The target was an ATP-cone domain-containing protein from Eubacteriales.

Target sequence: MIQVIQRDGEITDFTLTKISDAIMRAFLATDRRDGHDEADLLALRVTADFQERITEEGVLASDIQESVRRVLLQAGYEEAARAYIGG

Starting nanobody, numbered sequentially along its chain: QVQLVESGGGLVQAGGSLRLSCAASGYIDSIQGMGWYRQAPGKERELVAGITLLISIKYYADSVKGRFTISRDNAKNTVYLQMNSLKPEDTAVYYCAALDKFGYSETYWGQGTQVTVSS

Computed backbone of the complex, before any changes:
Amino acid sequence: MIQVIQRDGEITDFTLTKISDAIMRAFLATDRRDGHDEADLLALRVTADFQERITEEGVLASDIQESVRRVLLQAGYEEAARAYIGG
Amino acid sequence: QVQLVESGGGLVQAGGSLRLSCAASGYIDSIQGMGWYRQAPGKERELVAGITLLISIKYYADSVKGRFTISRDNAKNTVYLQMNSLKPEDTAVYYCAALDKFGYSETYWGQGTQVTVSS
């Protein structure tokens, strides 16, 4: 089970669904009506992007957040990248 | 310069099973994940299942959970989709896809394999 190390030190379980939900919130905040399929694809891409930073202790929430922004920018979702909660 | 070759599609009766294979070749060192998409006539391509290749984190669409299983064989650079309890609505062209670390929004695609589920 992969753990996420939050900024405050809290340890939470990793789920790909949490990433796709966060992307959906950024899409809604920028008036995008893309479906869950696009967010799920991006969440898979995000997970593939940060997987090399996962250690036996887990992965930093900040690393996940940076991967989300990078993937959204690469896919052309500049407004969603700025709206994503890390900003 | 990544080539993906799908196999294992065909015609099967509802309730049956098929196993799809996707073999990757070429410059595969930068491939971080692989997945299966499907597209039925008149519908958009949808992600069915995915797997990350370093630590094998798996994803399944809700419509296939409990019926489909994604797996891989690193020695052969091959990803499999075991499809059980098939339904007519699973009928589609299934595409293998690979996610490149350096390919900026780009996904490599196979040519697709037809899966037809008859009632």

Every structure and every effect on binding here came from computation, with nothing measured in an experiment.

Trial 1 made four swaps in the binder: Thr52Val and Leu54Lys in CDR2, and Tyr104Gly and Thr107Glu in CDR3. Thr52 had rested on the target's Thr47 and Ala48 and hydrogen-bonded to its Gln51, while Leu54 lay against target Gln51 and Glu52. Tyr104 and Thr107 had only grazed the target.

Edited this way, the binder was predicted to bind more strongly, and it became the baseline, the best design so far. Val52 gave up the hydrogen bond but fitted against all three of threonine's partners. Lys54 kept leucine's contacts and added a salt bridge to target Glu52, while neither CDR3 newcomer made steady contact. The charge pairing and nonpolar fit may have helped, but no swap could be credited alone.

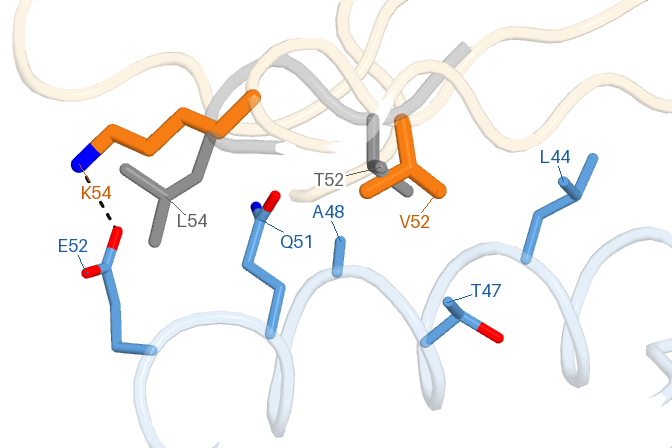
Thr52Val and Leu54Lys near target Thr47, Ala48, Gln51 and Glu52, with old side chains gray, new ones orange and target residues blue. The close-ups each come from a single predicted structure, whose polar contacts are dashed; the description keeps to bonds found in a majority of the models.

Trial 2 tried Ile55Gly in CDR2, where the isoleucine had leaned on the target's Gln51 and Ile54. Predicted affinity worsened sharply, and the model could no longer place the binder with confidence. Glycine has no side chain and loosens a loop, so this baseline probably relied on the isoleucine for packing or loop shape.

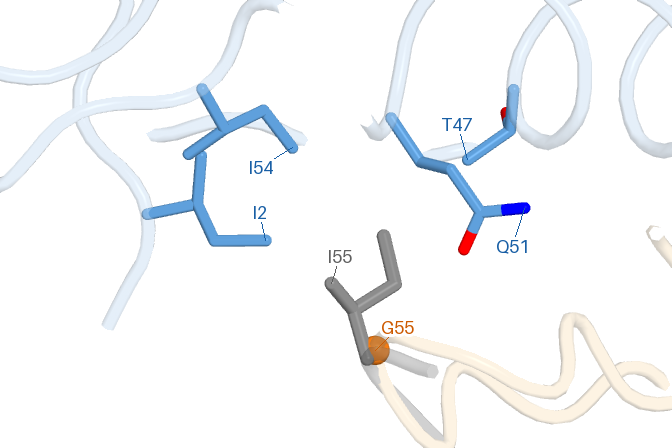
Ile55Gly laid onto the earlier pose, beside target Ile2, Thr47, Gln51 and Ile54.

Trial 3 moved to CDR3 with Leu99Val. The leucine had sat against the target's Leu44, on a helix. This variant came out far behind the baseline in the prediction, with no reliable docking. Valine is also hydrophobic, but it is shorter and branches closer to the backbone, so it may have lacked the necessary reach.

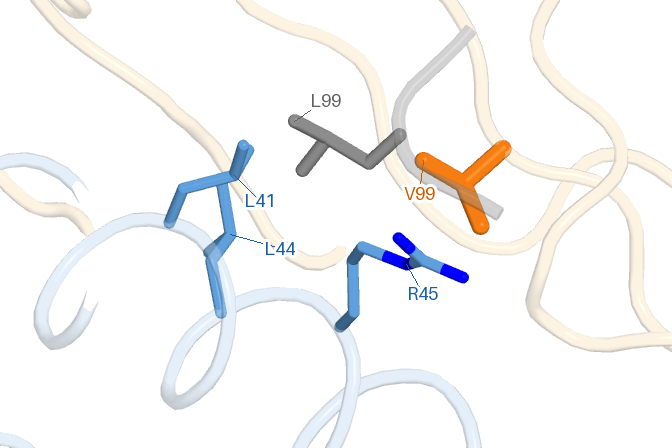
Leu99Val with target Leu41, Leu44 and Arg45.

Trial 4 changed the same leucine, the partner of target Leu44, through Leu99Asp. In the model, the variant engaged the target less strongly than the baseline did. Asp99 found no lasting partner, the binder's Lys54 lost its salt bridge, and its Asp62 came near the like charge of target Asp37. A carboxylate suits a hydrophobic patch poorly, so both swaps here suggested a need for a long nonpolar side chain. The contacts did not explain why aspartate cost less than valine.

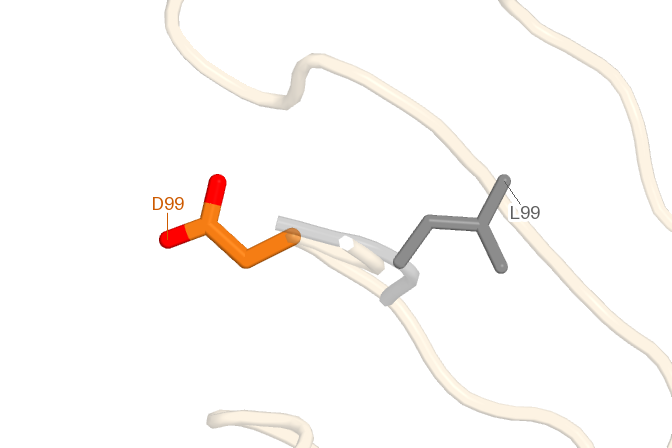
Leu99Asp, with the old binder laid onto the new pose and no target residue close enough to draw.

Trial 5 combined Val52Glu, Lys54Tyr, Ile57Leu and Tyr59Phe in CDR2. Val52 and Lys54 had gripped the target around Gln51 and Glu52, and Ile57 had touched target Ile2, Phe14 and Thr47. Tyr59 had covered target Leu16, Asp40 and Leu44, with a hydrogen bond to Asp40.

Together these were predicted to be a strongly affinity-reducing change, and no trustworthy complex emerged. The swaps put a charge into a packed site and removed both the salt-bridging lysine and the hydroxyl at 59. Any of these could have mattered.

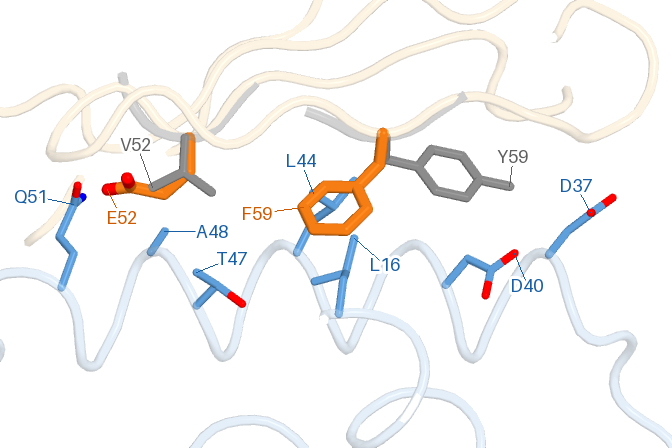
Tyr59Phe and Val52Glu laid onto the earlier pose, near target Asp40, Leu44, Thr47, Ala48 and Gln51.

Trial 6 paired Tyr59Lys with Phe102Met. Tyr59 had spanned the target's Leu16, Asp40 and Leu44, and Phe102, in CDR3, had pressed on target Leu41 and Arg45. Under these swaps, the modelled interface became much weaker, and the binder's position was uncertain. Lysine might in principle pair with Asp40, but trading two flat rings for flexible chains plausibly sacrificed too much packing.

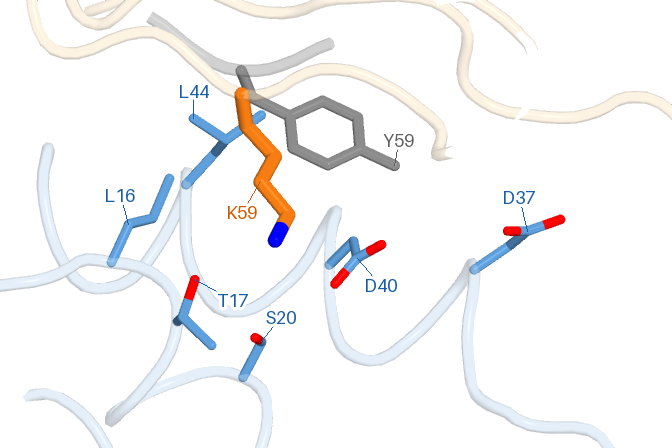
Tyr59Lys among target Leu16, Thr17, Asp40 and Leu44.

Trial 7 introduced Ile28Thr in CDR1 and Asp100Thr in CDR3, where neither original residue touched the target consistently. So edited, the binder was expected to bind about as strongly as before, and the baseline stayed. Neither threonine made steady contact, although the binder's Glu107 gained a salt bridge to target Arg45. Both positions apparently contributed little in this pose.

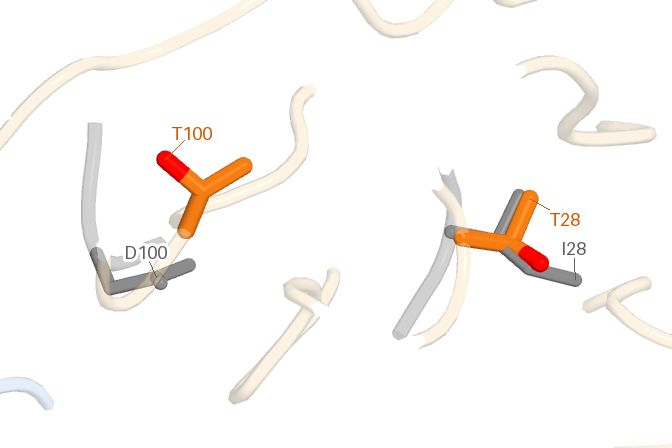
Asp100Thr and Ile28Thr, with the old binder laid onto the new pose and no target residue close enough to draw.

Trial 8 returned to CDR2 with Val52Ile and Ile57Gly. Val52 had nestled against target Thr47, Ala48 and Gln51, and Ile57 against target Ile2, Phe14 and Thr47. Computed affinity fell steeply, leaving no credible binding arrangement. Glycine probably left a hydrophobic patch uncovered, or the extra carbon at 52 crowded the helix; this trial could not separate the two.

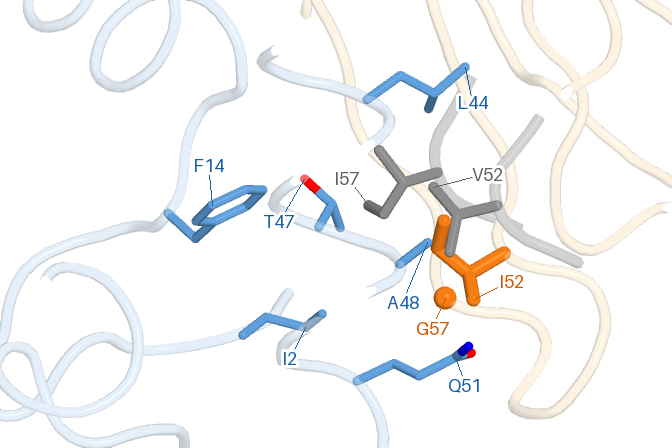
Val52Ile and Ile57Gly with target Ile2, Phe14, Thr47, Ala48 and Gln51.

Trial 9 joined Lys54Tyr to Tyr59Leu, replacing the binder's salt-bridge partner for target Glu52 and its hydrogen-bond partner for target Asp40. The prediction put this variant far behind the baseline and could not settle on a placement. Tyrosine carries no positive charge and leucine no hydroxyl, so losing the polar links to two acidic residues was a likely cause.

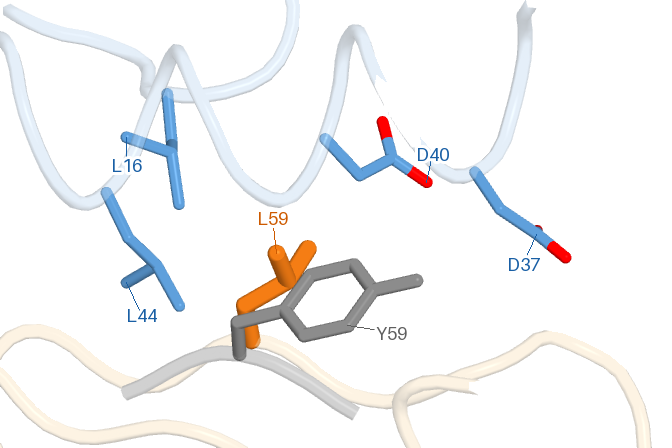
Tyr59Leu near target Leu16, Asp37, Asp40 and Leu44.

Trial 10 coupled Val52Arg with Tyr59Leu, at the binder's contacts with target Thr47, Ala48 and Gln51 and with target Leu16, Asp40 and Leu44. The modelled variant engaged the target far less strongly than the baseline did, again without a dependable pose. Arginine may have been too long and too charged for valine's site, though the loss of the tyrosine could equally have been responsible.

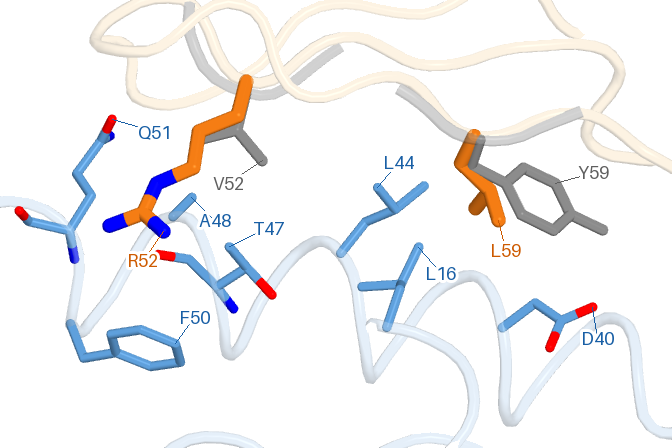
Tyr59Leu and Val52Arg laid onto the earlier pose, near target Leu16, Asp40, Thr47, Ala48 and Gln51.

Trial 11 made a single swap in CDR1, Met34Val, at a residue with no stable target contact. It was computed to be an affinity-enhancing change and was carried into a new baseline. Val34 made no stable contact either, so the contacts did not explain the gain. This position usually points into a nanobody's core, and valine may have altered how the loops were supported.

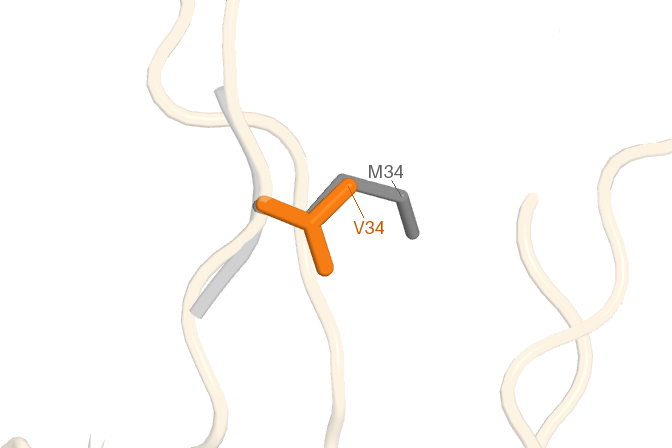
Met34Val, with no target residue close enough to draw.

Trial 12 combined Ile55Gly with Lys101Gly. Ile55 still leaned on target Gln51 and Ile54, while Lys101, in CDR3, had no regular partner. Under this pair, the predicted interface became stronger, and both glycines entered the baseline.

The binder shifted its pose, with Gly55 just brushing target Gln51 and Gly101 just brushing target Arg45. The binder's Gln32 let go of target Ala48 and Gln51, but the framework took hold of target Asp37. Binder Tyr37 packed on that residue and hydrogen-bonded to its backbone, and the binder's own Arg45 formed a salt bridge with it. Ile55Gly had been very costly in trial 2, so its effect seemed to depend on context. With Val34 and Gly101 present, the binder may have reached a pose that no longer needed the isoleucine.

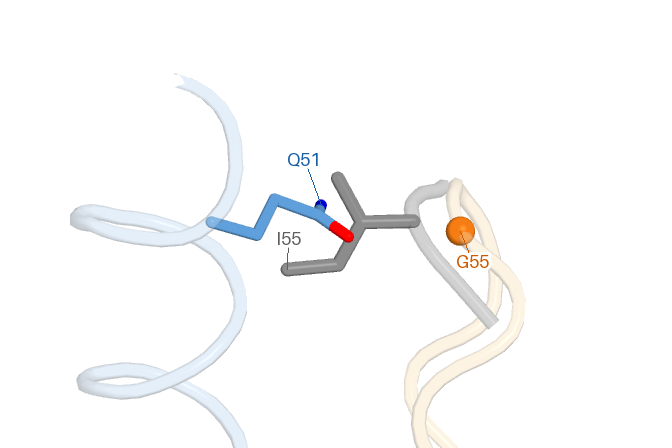
Ile55Gly beside target Gln51, with the old binder laid onto the new pose.

Trial 13 brought together Val34Trp, Gly55Asp, Ile57Tyr and Glu107Ser. Val34 and Gly55 had skimmed target Leu44 and Gln51, respectively. Ile57 had packed against target Ile2, Thr47 and Gln51, and Glu107 against the like-charged target Glu38.

With these swaps, the binder was predicted to bind far less strongly, and its pose moved. Trp34 still only skimmed Leu44, and Asp55 had no steady partner. Tyr57 reached target Ile2, Phe14 and Leu16, hydrogen-bonding to the Leu16 backbone, and Ser107 hydrogen-bonded to target Arg45. However, binder Val52 lost target Ala48, binder Ala97 lost target Leu41, and binder Leu99 traded target Leu42 for Leu44. The bulky rings may have displaced a fit that the new hydrogen bonds could not replace.

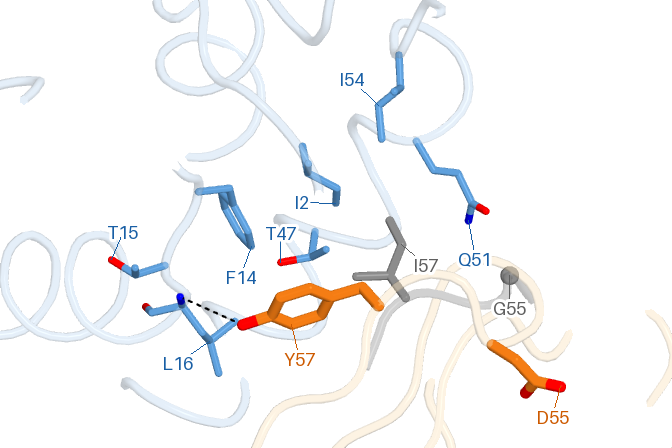
Ile57Tyr and Gly55Asp with target Ile2, Phe14, Leu16, Thr47 and Gln51.

Trial 14 applied Ser56Gly, Asp100Thr, Phe102Glu and Glu107Ser. In this baseline, Ser56 and Phe102 had no steady contacts, Asp100 hydrogen-bonded through its backbone to target Arg45, and Glu107 lay against target Glu38. Predicted affinity dropped heavily, and no convincing complex formed. Relieving the like-charge pairing did not save the design, perhaps because the other swaps disturbed the loops.

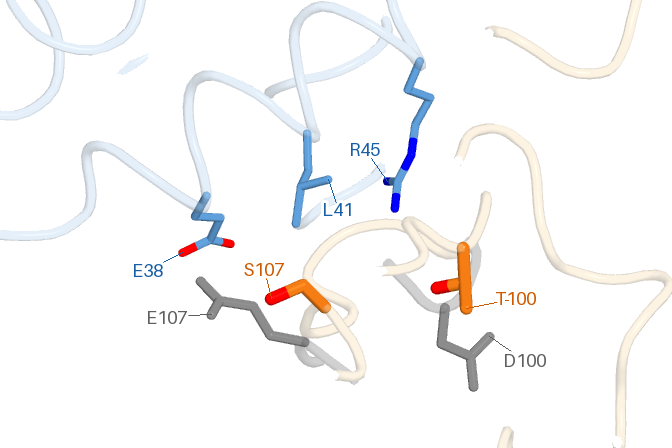
Glu107Ser and Asp100Thr laid onto the earlier pose, near target Glu38, Leu41 and Arg45.

Trial 15 isolated Asp100Thr, at the binder's backbone link to target Arg45. It came out far behind the baseline in the calculation. Thr100 made no steady contact, binder Leu99 came off target Arg45, and binder Ser105 lost its hydrogen bond to target Glu38. Aspartate probably helped shape CDR3 for the shifted pose, which would explain why the swap was tolerated in trial 7, before this residue met the target.

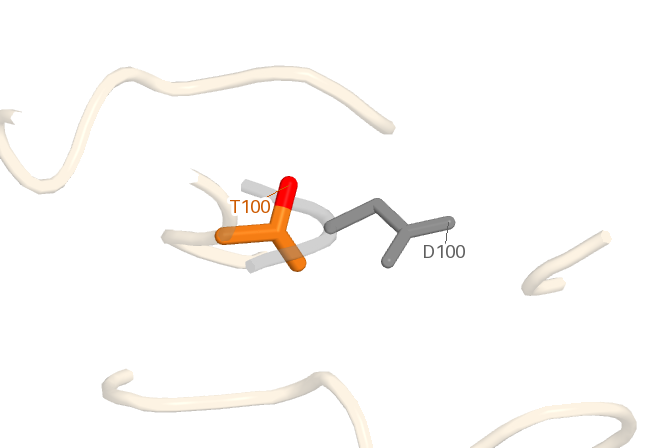
Asp100Thr, with the old binder laid onto the new pose and no target residue close enough to draw.

Trial 16 paired Asp100Thr with Phe102Glu, changing that same link to target Arg45 and a phenylalanine with no regular partner. The variant was predicted to engage the target much less strongly than the baseline did. Neither new residue held a contact, and binder Tyr59 slipped off target Thr17. Asp100Thr alone had produced a large loss, so the glutamate's own effect remained unclear.

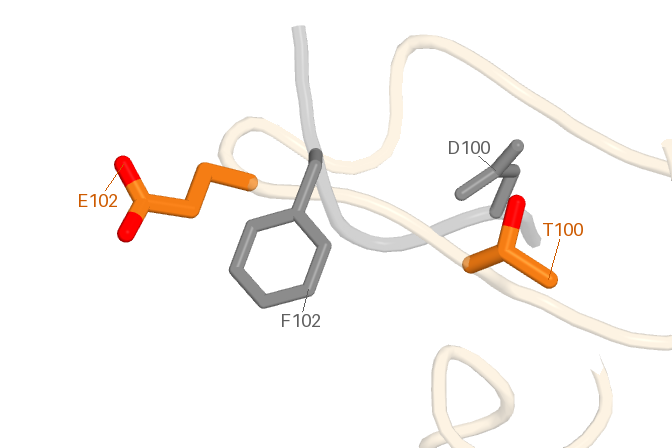
Asp100Thr and Phe102Glu, with the old binder laid onto the new pose and no target residue close enough to draw.

The best design overall came from trial 12 and carried Met34Val, Thr52Val, Leu54Lys, Ile55Gly, Lys101Gly, Tyr104Gly and Thr107Glu. It was predicted to bind far better than the starting nanobody, with a confidently modelled interface.

Its sequence was: QVQLVESGGGLVQAGGSLRLSCAASGYIDSIQGVGWYRQAPGKERELVAGIVLKGSIKYYADSVKGRFTISRDNAKNTVYLQMNSLKPEDTAVYYCAALDGFGGSEEYWGQGTQVTVSS

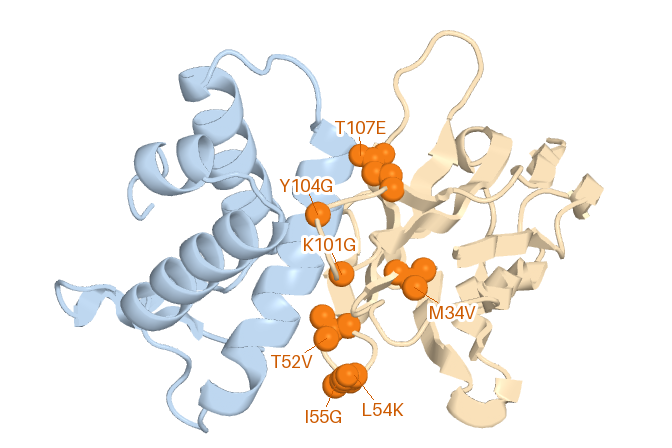
The whole final complex, with the target pale blue, the binder pale orange and side chains that differ from the start as orange spheres.

So what did this target want? The predictions favored well-sized nonpolar side chains along its helical face: a compact binder Val52 on target Thr47 and Ala48, Ile57 on target Ile2, Thr47 and Gln51, and Ala97 and Leu99 on target Leu41, with the leucine also reaching Leu42 and Arg45. They favored keeping the ring of binder Tyr59 on target Leu16 and Thr17, although it was never swapped alone.

Polar anchors completed the modelled fit. Binder Tyr37 and Arg45 held target Asp37, with Trp109 packed alongside. Binder Asp100 bonded through its backbone to target Arg45, and binder Ser105 bonded to target Glu38. Valine at binder position 34 was favored, as were glycines at 55 and 101 when introduced together.

The predictions argued against shortening or charging binder Leu99, against threonine at 100 in the final pose, and, less certainly, against large or charged residues at 52 and against removing the side chain at 57. Above all, they favored judging each swap in its current background, because the same swap could fare very differently once the binder had moved.